Biochemist: This site on pangolin prostate and testis expressed protein 1 sets greasy and aromatic side chains beside a histidine, an arginine and exposed backbone. How can a nanobody cover the nonpolar surface while satisfying the polar groups?

The target sequence is MTEIVQCRMCHLQFPGEECSRGRGICAAAKEEACTTGRIFKNDGTPWLTFMGCLKNCANVNRIKWSAYLVDFRCCRGSDLCNEDL

The starting nanobody, numbered sequentially rather than by an antibody scheme, is EVQLVESGGGLVQAGGSLRLSCVASGIDVEDERLAWYRQPPGNERDWVATIVLSAPLYADSVKGRFTVSRDNAKNTLYLQMNSLEPEDTATYYCWDVFKEIWGQGTLVTVSS

Computed backbone of the complex, before any changes:
């Protein structure tokens, strides 16, 4: 198992566009994974995507946050694996 | 009226620590996506850190040295900055992604 994997970093990405802010790479340590998170409006419309290195990352669906819903996806199998999540 | 007010900046020697605060009014911080940005002298604003729900995310240049946190009871976002380097010198801003509102900024100067 790789102890460190490189992950895509992006603070803000809008649907169908390249990363708007914070594009880069982060190194995920052994307790971290690459994540892609997606924020949806309450009607299910996609709004914002973010990517990064997240400690204790778990796949979760539709966590309520204010008027929004959030999905998290996690991977650790290869460098930049979160770009395809 | 939504306002974000940063504080805690100052002059500190390399290797030192500072804790920045962003106090919000007109919104609840737990319902908003707040982020820290910084603007080094003569440069553009760069993203530093954010919290999405309970999930902190960091720019690679600060990971392991900075910690972002939130106190919902005080309606405040914090940035704990450790192991400061001269390259961390900047005006630090709090930004509300959902409302598209910036704070006024707080200056951090790190001397060698």

Structural biologist: The structures here are models, and every effect on binding is predicted by evaluating their interfaces, not measured. Initially, the binder's CDR2 lies against target Phe50, Leu54, Ile63, Trp65, Val70 and Phe72. CDR1 also meets target Trp65, the framework approaches target His11, and CDR3 reaches target Leu12, Trp47 and Tyr68. Each mutant is compared with the reference, the best design so far.

Biochemist: What do Thr50→His, Leu53→Ile and Leu57→Phe do in the binder's CDR2?

Structural biologist: They are predicted to be advantageous, and all enter the reference. His50 adds a hydrogen bond to target His11, which threonine only rested against. Ile53 keeps leucine's partners. Leu57 met just target Phe50, whereas Phe57 also covers target Thr35, Gly52, Cys53, Leu54 and Phe72. A flat ring plausibly suits the surface left open by glycine, though the replacements share the credit.

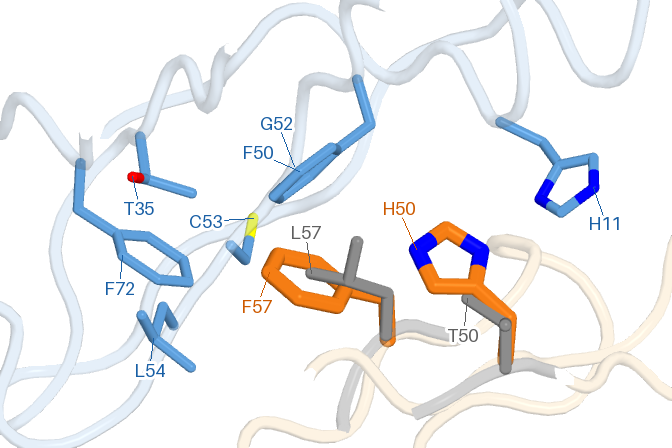
Binder Leu57→Phe and Thr50→His near target His11, Phe50 and Phe72, with old side chains gray, new ones orange and target residues blue. Throughout, dashed lines are the polar contacts of just the one model drawn; the description keeps to bonds found in a majority of the models.

Biochemist: What about Glu32→Leu in CDR1 with Phe98→Tyr in CDR3?

Structural biologist: This mutant ranks lower. Binder position 32 only grazes target Trp65 either way. Phe98 sits among target Ile39, Trp47, Trp65 and Tyr68, but tyrosine keeps only Trp47, perhaps because its hydroxyl fits poorly there. Binder Tyr37 also loses its hydrogen bond to target His11.

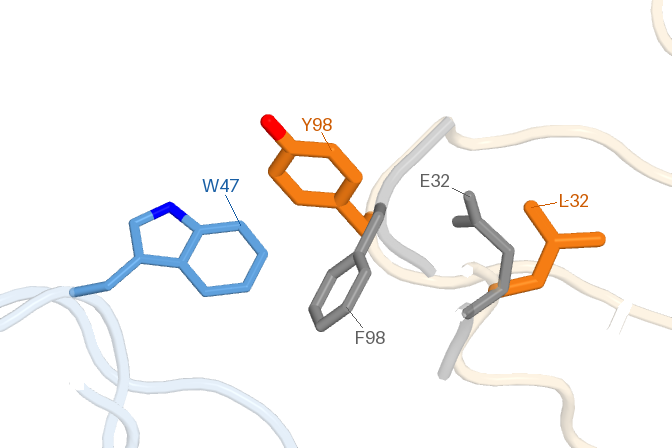
Binder Phe98→Tyr and Glu32→Leu with target Trp47, the old binder overlaid on the new pose.

Biochemist: And Arg33→Asn in CDR1 with Phe98→Lys?

Structural biologist: The predicted effect is strongly negative. Arg33 hydrogen-bonds to the backbone of target His11 and leans on target Phe50 and Trp65; the shorter asparagine merely brushes target Ile39 and Trp65. Lys98 retains only target Trp47 and brings a charge toward largely nonpolar surroundings. Either could contribute.

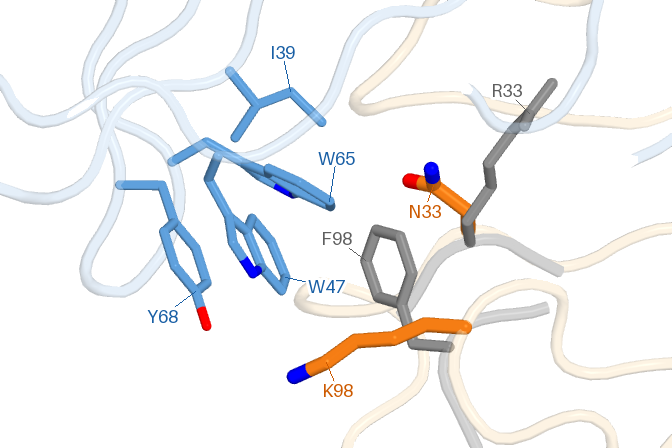
Binder Phe98→Lys and Arg33→Asn near target Ile39, Trp47, Trp65 and Tyr68, the old binder overlaid on the new pose.

Biochemist: How do Val52→Leu and Ile53→Val fare in CDR2?

Structural biologist: They rank lower. Leu52 meets the same target Phe50, Trp65 and Phe72 as valine, so its extra carbon finds no new partner. Val53, a carbon shorter than isoleucine, no longer reaches target Ile63. Binder Tyr37 again loses its bond to target His11.

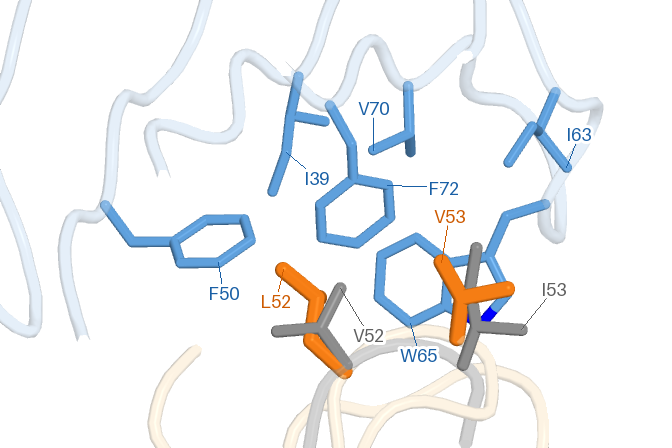
Binder Val52→Leu and Ile53→Val among target Phe50, Ile63, Trp65, Val70 and Phe72.

Biochemist: Suppose that loop takes Ile53→Leu, Pro56→Thr and Phe57→Leu.

Structural biologist: The predicted effect is negative. Leu53 misses target Ile63, and position 56 stays peripheral. Leu57 keeps target Phe50, Gly52 and Leu54 but gives up Thr35, Cys53 and Phe72, suggesting that leucine covers this patch less fully than a ring.

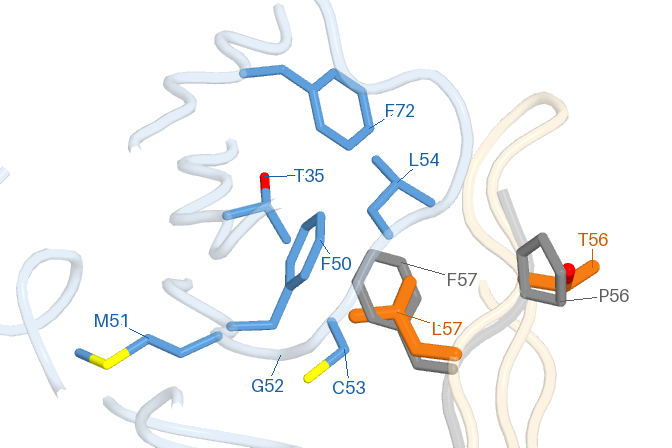
Binder Phe57→Leu and Pro56→Thr beside target Thr35, Phe50, Leu54 and Phe72.

Biochemist: What happens with Glu30→Gly in CDR1, plus His50→Thr and Ile53→Gly?

Structural biologist: The mutant ranks far lower, and its placement is too uncertain to read contacts from. In the reference, Glu30's backbone hydrogen-bonds to target Trp65, His50 bonds to target His11, and Ile53 meets target Ile63, Trp65 and Val70. Glycines remove side chains and loosen loops, which may explain the result.

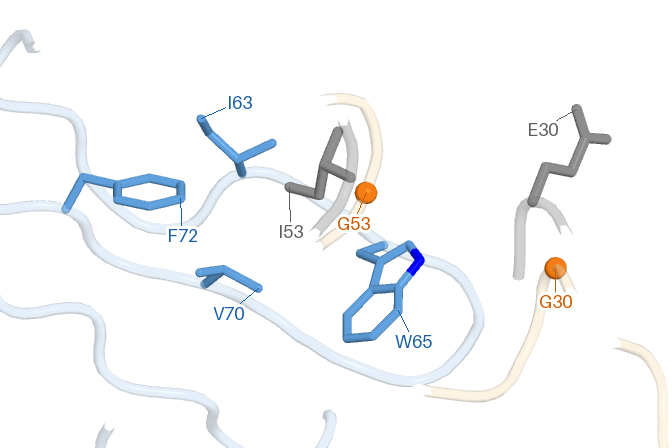
Binder Ile53→Gly and Glu30→Gly with target Ile63, Trp65, Val70 and Phe72.

Biochemist: What of Ala35→Val in CDR1 and Tyr58→Phe in CDR2?

Structural biologist: They are predicted to be severely damaging. Ala35 only skims target His11, and Tyr58 target Met9; neither replacement holds a consistent contact. Elsewhere, binder Arg33 leaves target Trp65 and binder Tyr37 leaves target Arg21. These modest changes do not readily explain so large a drop.

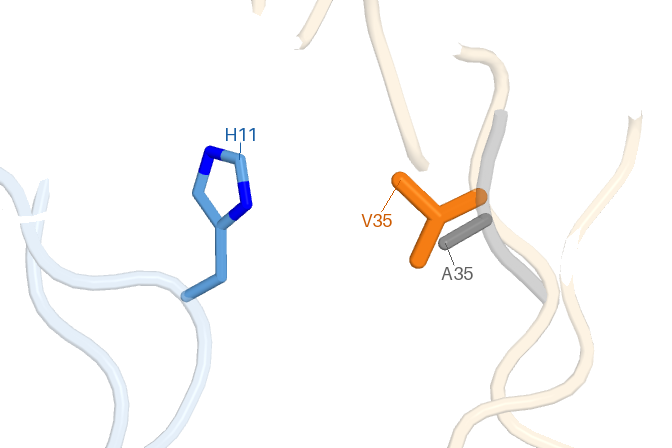
Binder Ala35→Val near target His11.

Biochemist: How about Arg33→Met with Glu100→Asp in CDR3?

Structural biologist: The predicted effect is positive, and both join the reference. Methionine gives up arginine's bond to the target His11 backbone and its contact with target Phe50, but keeps target Trp65 and gains Leu12. A flexible, uncharged chain may be easier to bury there. Binder Tyr37 gains a hydrogen bond to target Arg21. Position 100 has no stable contact either way, although its contribution cannot be excluded.

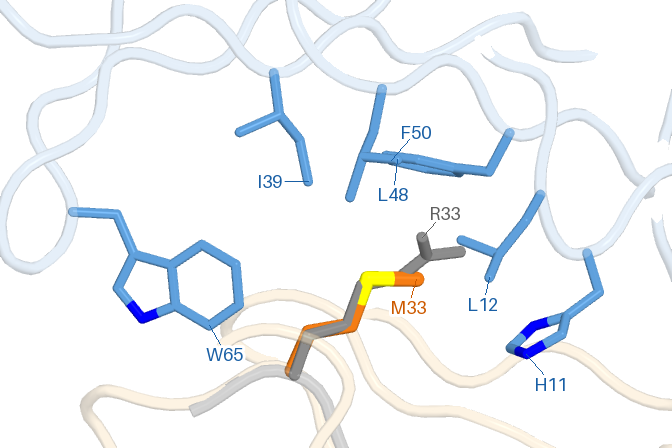
Binder Arg33→Met among target His11, Leu12, Phe50 and Trp65.

Biochemist: And Asp28→Thr in CDR1 with Ala59→Ile in CDR2?

Structural biologist: This mutant ranks higher and becomes the reference. Position 28 makes no lasting contact before or after. Ile59 reaches target Met9, which alanine does not, and binder Asp60 now touches target Cys26 and hydrogen-bonds to the backbone of target Ala27. The larger hydrophobic side chain plausibly helps seat this edge of the interface.

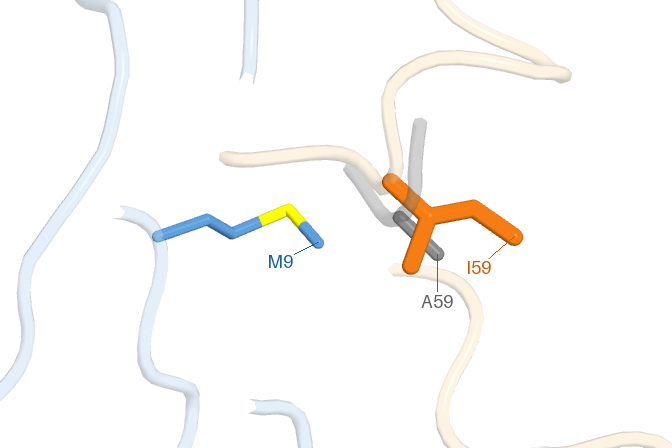
Binder Ala59→Ile beside target Met9.

Biochemist: What comes of Asp31→Met in CDR1 with Phe98→Tyr?

Structural biologist: It ranks far lower. Asp31 rests against target Ser66, whereas methionine only brushes it and target Trp65. Tyr98 exchanges target Ile39, Trp65 and Tyr68 for Leu48, keeping Trp47. The hydrogen bonds from binder His50 to target His11 and binder Tyr37 to target Arg21 also vanish, so the disturbance seems to spread.

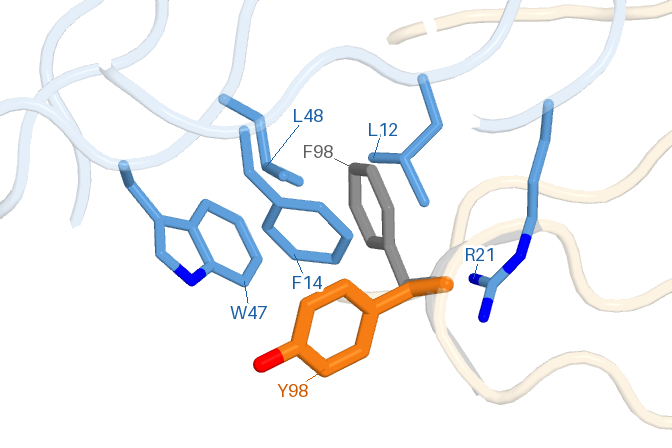
Binder Phe98→Tyr near target Trp47 and Leu48, the old binder overlaid on the new pose.

Biochemist: Consider Glu30→Arg, Phe57→Val and Phe98→Trp.

Structural biologist: The predicted effect is strongly negative, and no reliable binding geometry emerges. The mutant reverses a charge beside target Trp65, removes the ring covering target Gly52, and enlarges the one near target Trp47. Lost coverage or crowding is conceivable, but the new contacts are unknown.

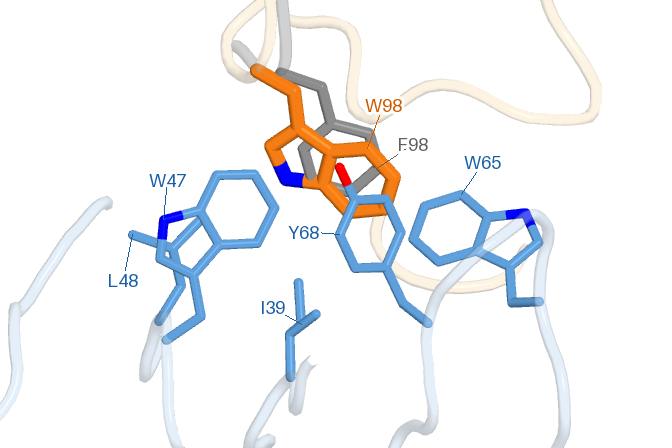
Binder Phe98→Trp with target Ile39, Trp47, Trp65 and Tyr68, the mutant overlaid on the earlier design's pose.

Biochemist: What about Ile59→Leu with Phe98→Val?

Structural biologist: That pair is predicted to be damaging. Leucine, branching farther from the backbone than isoleucine, scarcely reaches target Met9. Val98 keeps only target Trp47. Binder Met33 shifts from target Leu12 toward Ile39, Trp47 and Leu48, perhaps into vacated space, while binder Tyr37 and Trp47 lose their hydrogen bonds to target Arg21 and His11, respectively.

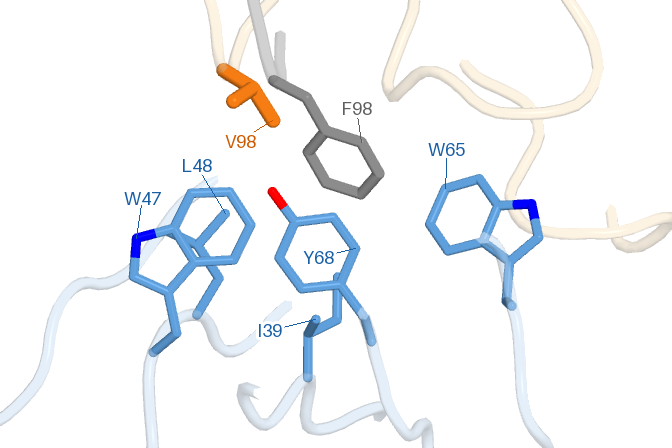
Binder Phe98→Val among target Ile39, Trp47, Leu48, Trp65 and Tyr68.

Biochemist: And Ile53→Trp, Pro56→Met and Tyr58→Asp, all in CDR2?

Structural biologist: They rank far lower. Trp53 gains target Val60 and Phe72 but loses Val70, while binder Val52 loses target Phe72 and binder Phe57 loses target Cys53. Positions 56 and 58 remain marginal. The bulky indole may displace its neighbours, or losing proline and tyrosine may alter the loop's shape.

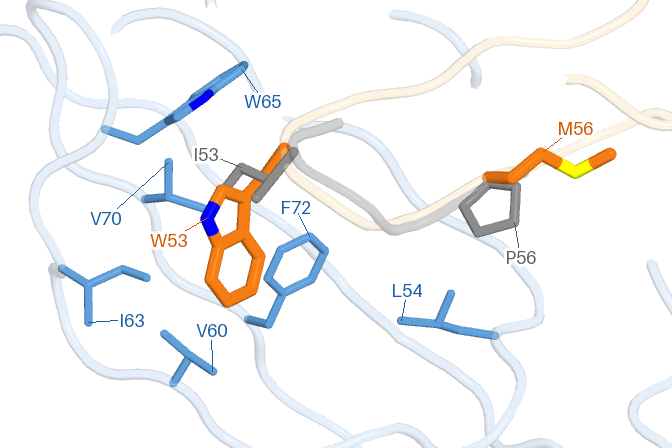
Binder Ile53→Trp and Pro56→Met near target Val60, Ile63, Trp65, Val70 and Phe72.

Biochemist: How does His50→Met with Phe98→Val compare?

Structural biologist: It is predicted to be severely damaging. Met50 still touches target His11 but lacks histidine's hydrogen bond and its contact with target Phe50. Val98 meets only target Trp47 and Leu48. Binder Trp47 also loses its bond to target His11, so that polar ring is probably left poorly satisfied.

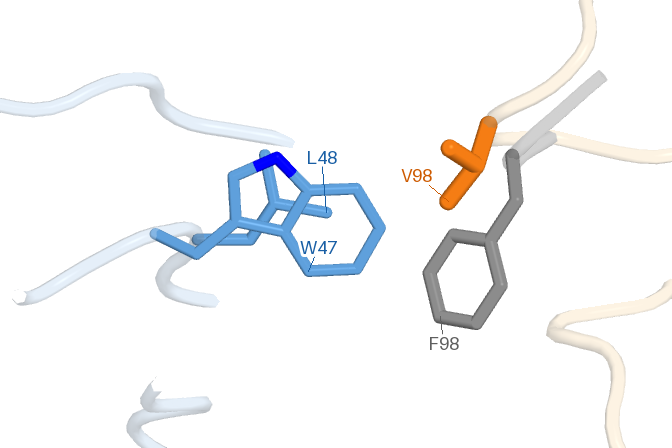
Binder Phe98→Val beside target Trp47 and Leu48, the old binder overlaid on the new pose.

Biochemist: What do Val52→Met in CDR2 and Val97→Ile in CDR3 bring?

Structural biologist: The mutant ranks far lower, even though both side chains gain partners. Met52 adds target Ile39 and Val70; Ile97 adds target His11 to Leu12. Binder Met33 moves from target Leu12 to Phe50. The contacts do not clearly account for the drop, though crowding is possible.

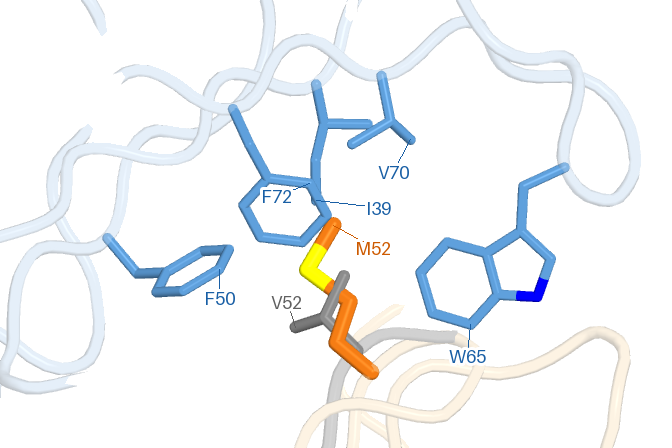
Binder Val52→Met among target Ile39, Phe50, Trp65, Val70 and Phe72.

Biochemist: What about Ala35→Pro, Phe57→Ile and Ile59→Leu?

Structural biologist: Their predicted effect is negative. Pro35 meets target His11 more fully than alanine, but Ile57 keeps only target Phe50 and Gly52, and Leu59 again just grazes target Met9. Thinner hydrophobic coverage is a reasonable explanation, although proline could also strain the backbone.

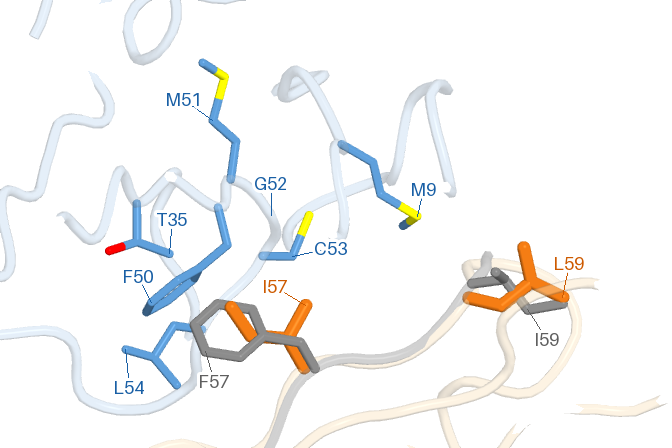
Binder Phe57→Ile and Ile59→Leu with target Met9, Phe50, Gly52 and Leu54.

Biochemist: And Glu32→Asp, Ile59→Thr and Phe98→Ala?

Structural biologist: They are predicted to be tolerated, ranking about level with the reference, which stays unchanged. Asp32 remains peripheral, and Thr59, beta-branched like isoleucine, keeps target Met9. Ala98 touches only target Trp47, but binder Val97 now meets that residue too, and binder Asp60 gains target Ile25. These gains may compensate. Losing the Phe98 ring therefore cannot by itself explain the other results at that position.

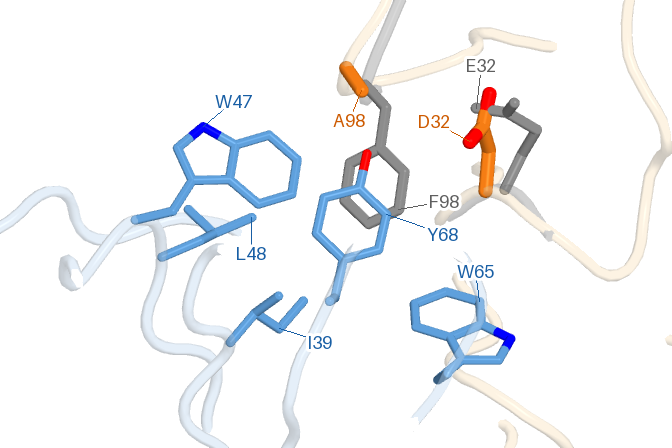
Binder Phe98→Ala and Glu32→Asp near target Ile39, Trp47, Trp65 and Tyr68.

Biochemist: What happens with Ala55→Leu and Phe57→Pro in CDR2?

Structural biologist: The mutant ranks far lower, with no trustworthy placement on the target. In the reference, Ala55 nestles against target Leu54 and Phe72, which Phe57 also touches. Leucine might overfill that spot, while proline removes the ring's broad face and constrains the backbone.

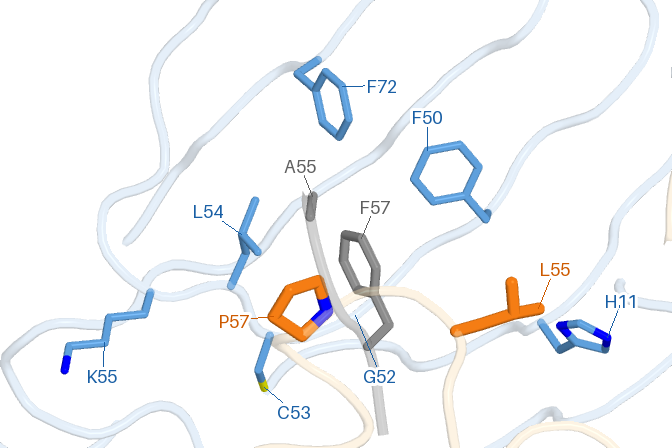
Binder Phe57→Pro and Ala55→Leu with target Phe50, Gly52, Leu54 and Phe72, the mutant overlaid on the earlier design's pose.

Biochemist: And Met33→Thr with Phe57→Ile?

Structural biologist: The predicted effect is strongly negative, and the docking is again uncertain. Threonine may be too short to span target Leu12 and Trp65 as methionine does, and isoleucine covers less of the patch around target Gly52 in the earlier mutant. Weakening both regions together could be the cause.

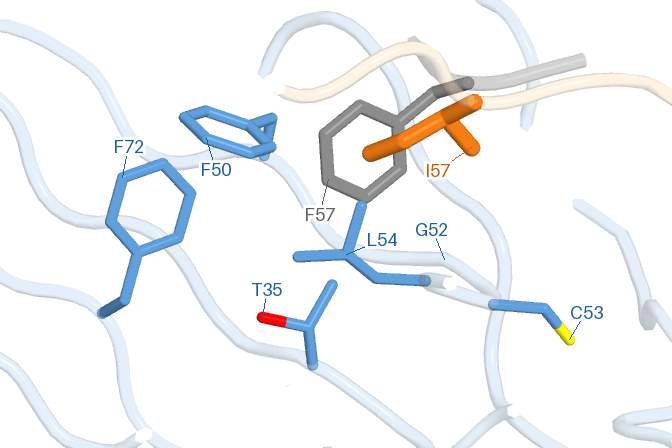
Binder Phe57→Ile near target Thr35, Phe50, Gly52, Leu54 and Phe72.

Biochemist: Which design is best overall?

Structural biologist: The one carrying Asp28→Thr, Arg33→Met, Thr50→His, Leu53→Ile, Leu57→Phe, Ala59→Ile and Glu100→Asp. It ranks far higher than the start, and its interface is predicted with confidence.

Its sequence is EVQLVESGGGLVQAGGSLRLSCVASGITVEDEMLAWYRQPPGNERDWVAHIVISAPFYIDSVKGRFTVSRDNAKNTLYLQMNSLEPEDTATYYCWDVFKDIWGQGTLVTVSS

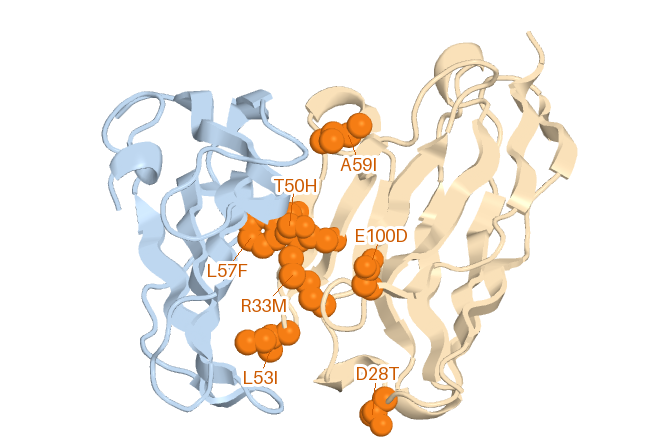
The final complex, with the target pale blue, the binder pale orange and side chains that differ from the start as orange spheres.

Biochemist: What does this target want from a binder?

Structural biologist: The predictions favor a closely fitted hydrophobic CDR2: a broad ring at binder position 57 over target Phe50, Gly52 and Leu54, compact Ala55 and Val52 against target Phe72, and Ile53 reaching target Ile63, Trp65 and Val70. They also favor a flexible, nonpolar Met33 between target Leu12 and Trp65, and a beta-branched residue at binder position 59 against target Met9.

Polar groups need partners too. Binder His50, Tyr37 and Trp47 hydrogen-bond to target His11, and Tyr37 also bonds to target Arg21. Binder Asp60 and Lys63 engage the target Ala27 backbone, with Lys63 forming a salt bridge to target Glu32. Binder Phe98 suits the target's aromatic cluster, although alanine is tolerated in one combination.

Since every mutant combines replacements, the cautions apply to combinations. The predictions disfavor those that remove the binder's ring at 57 or histidine at 50, enlarge 52 or 55, put glycine or tryptophan at 53, shorten 33 to a small polar residue, or place tyrosine, lysine, tryptophan or valine at 98.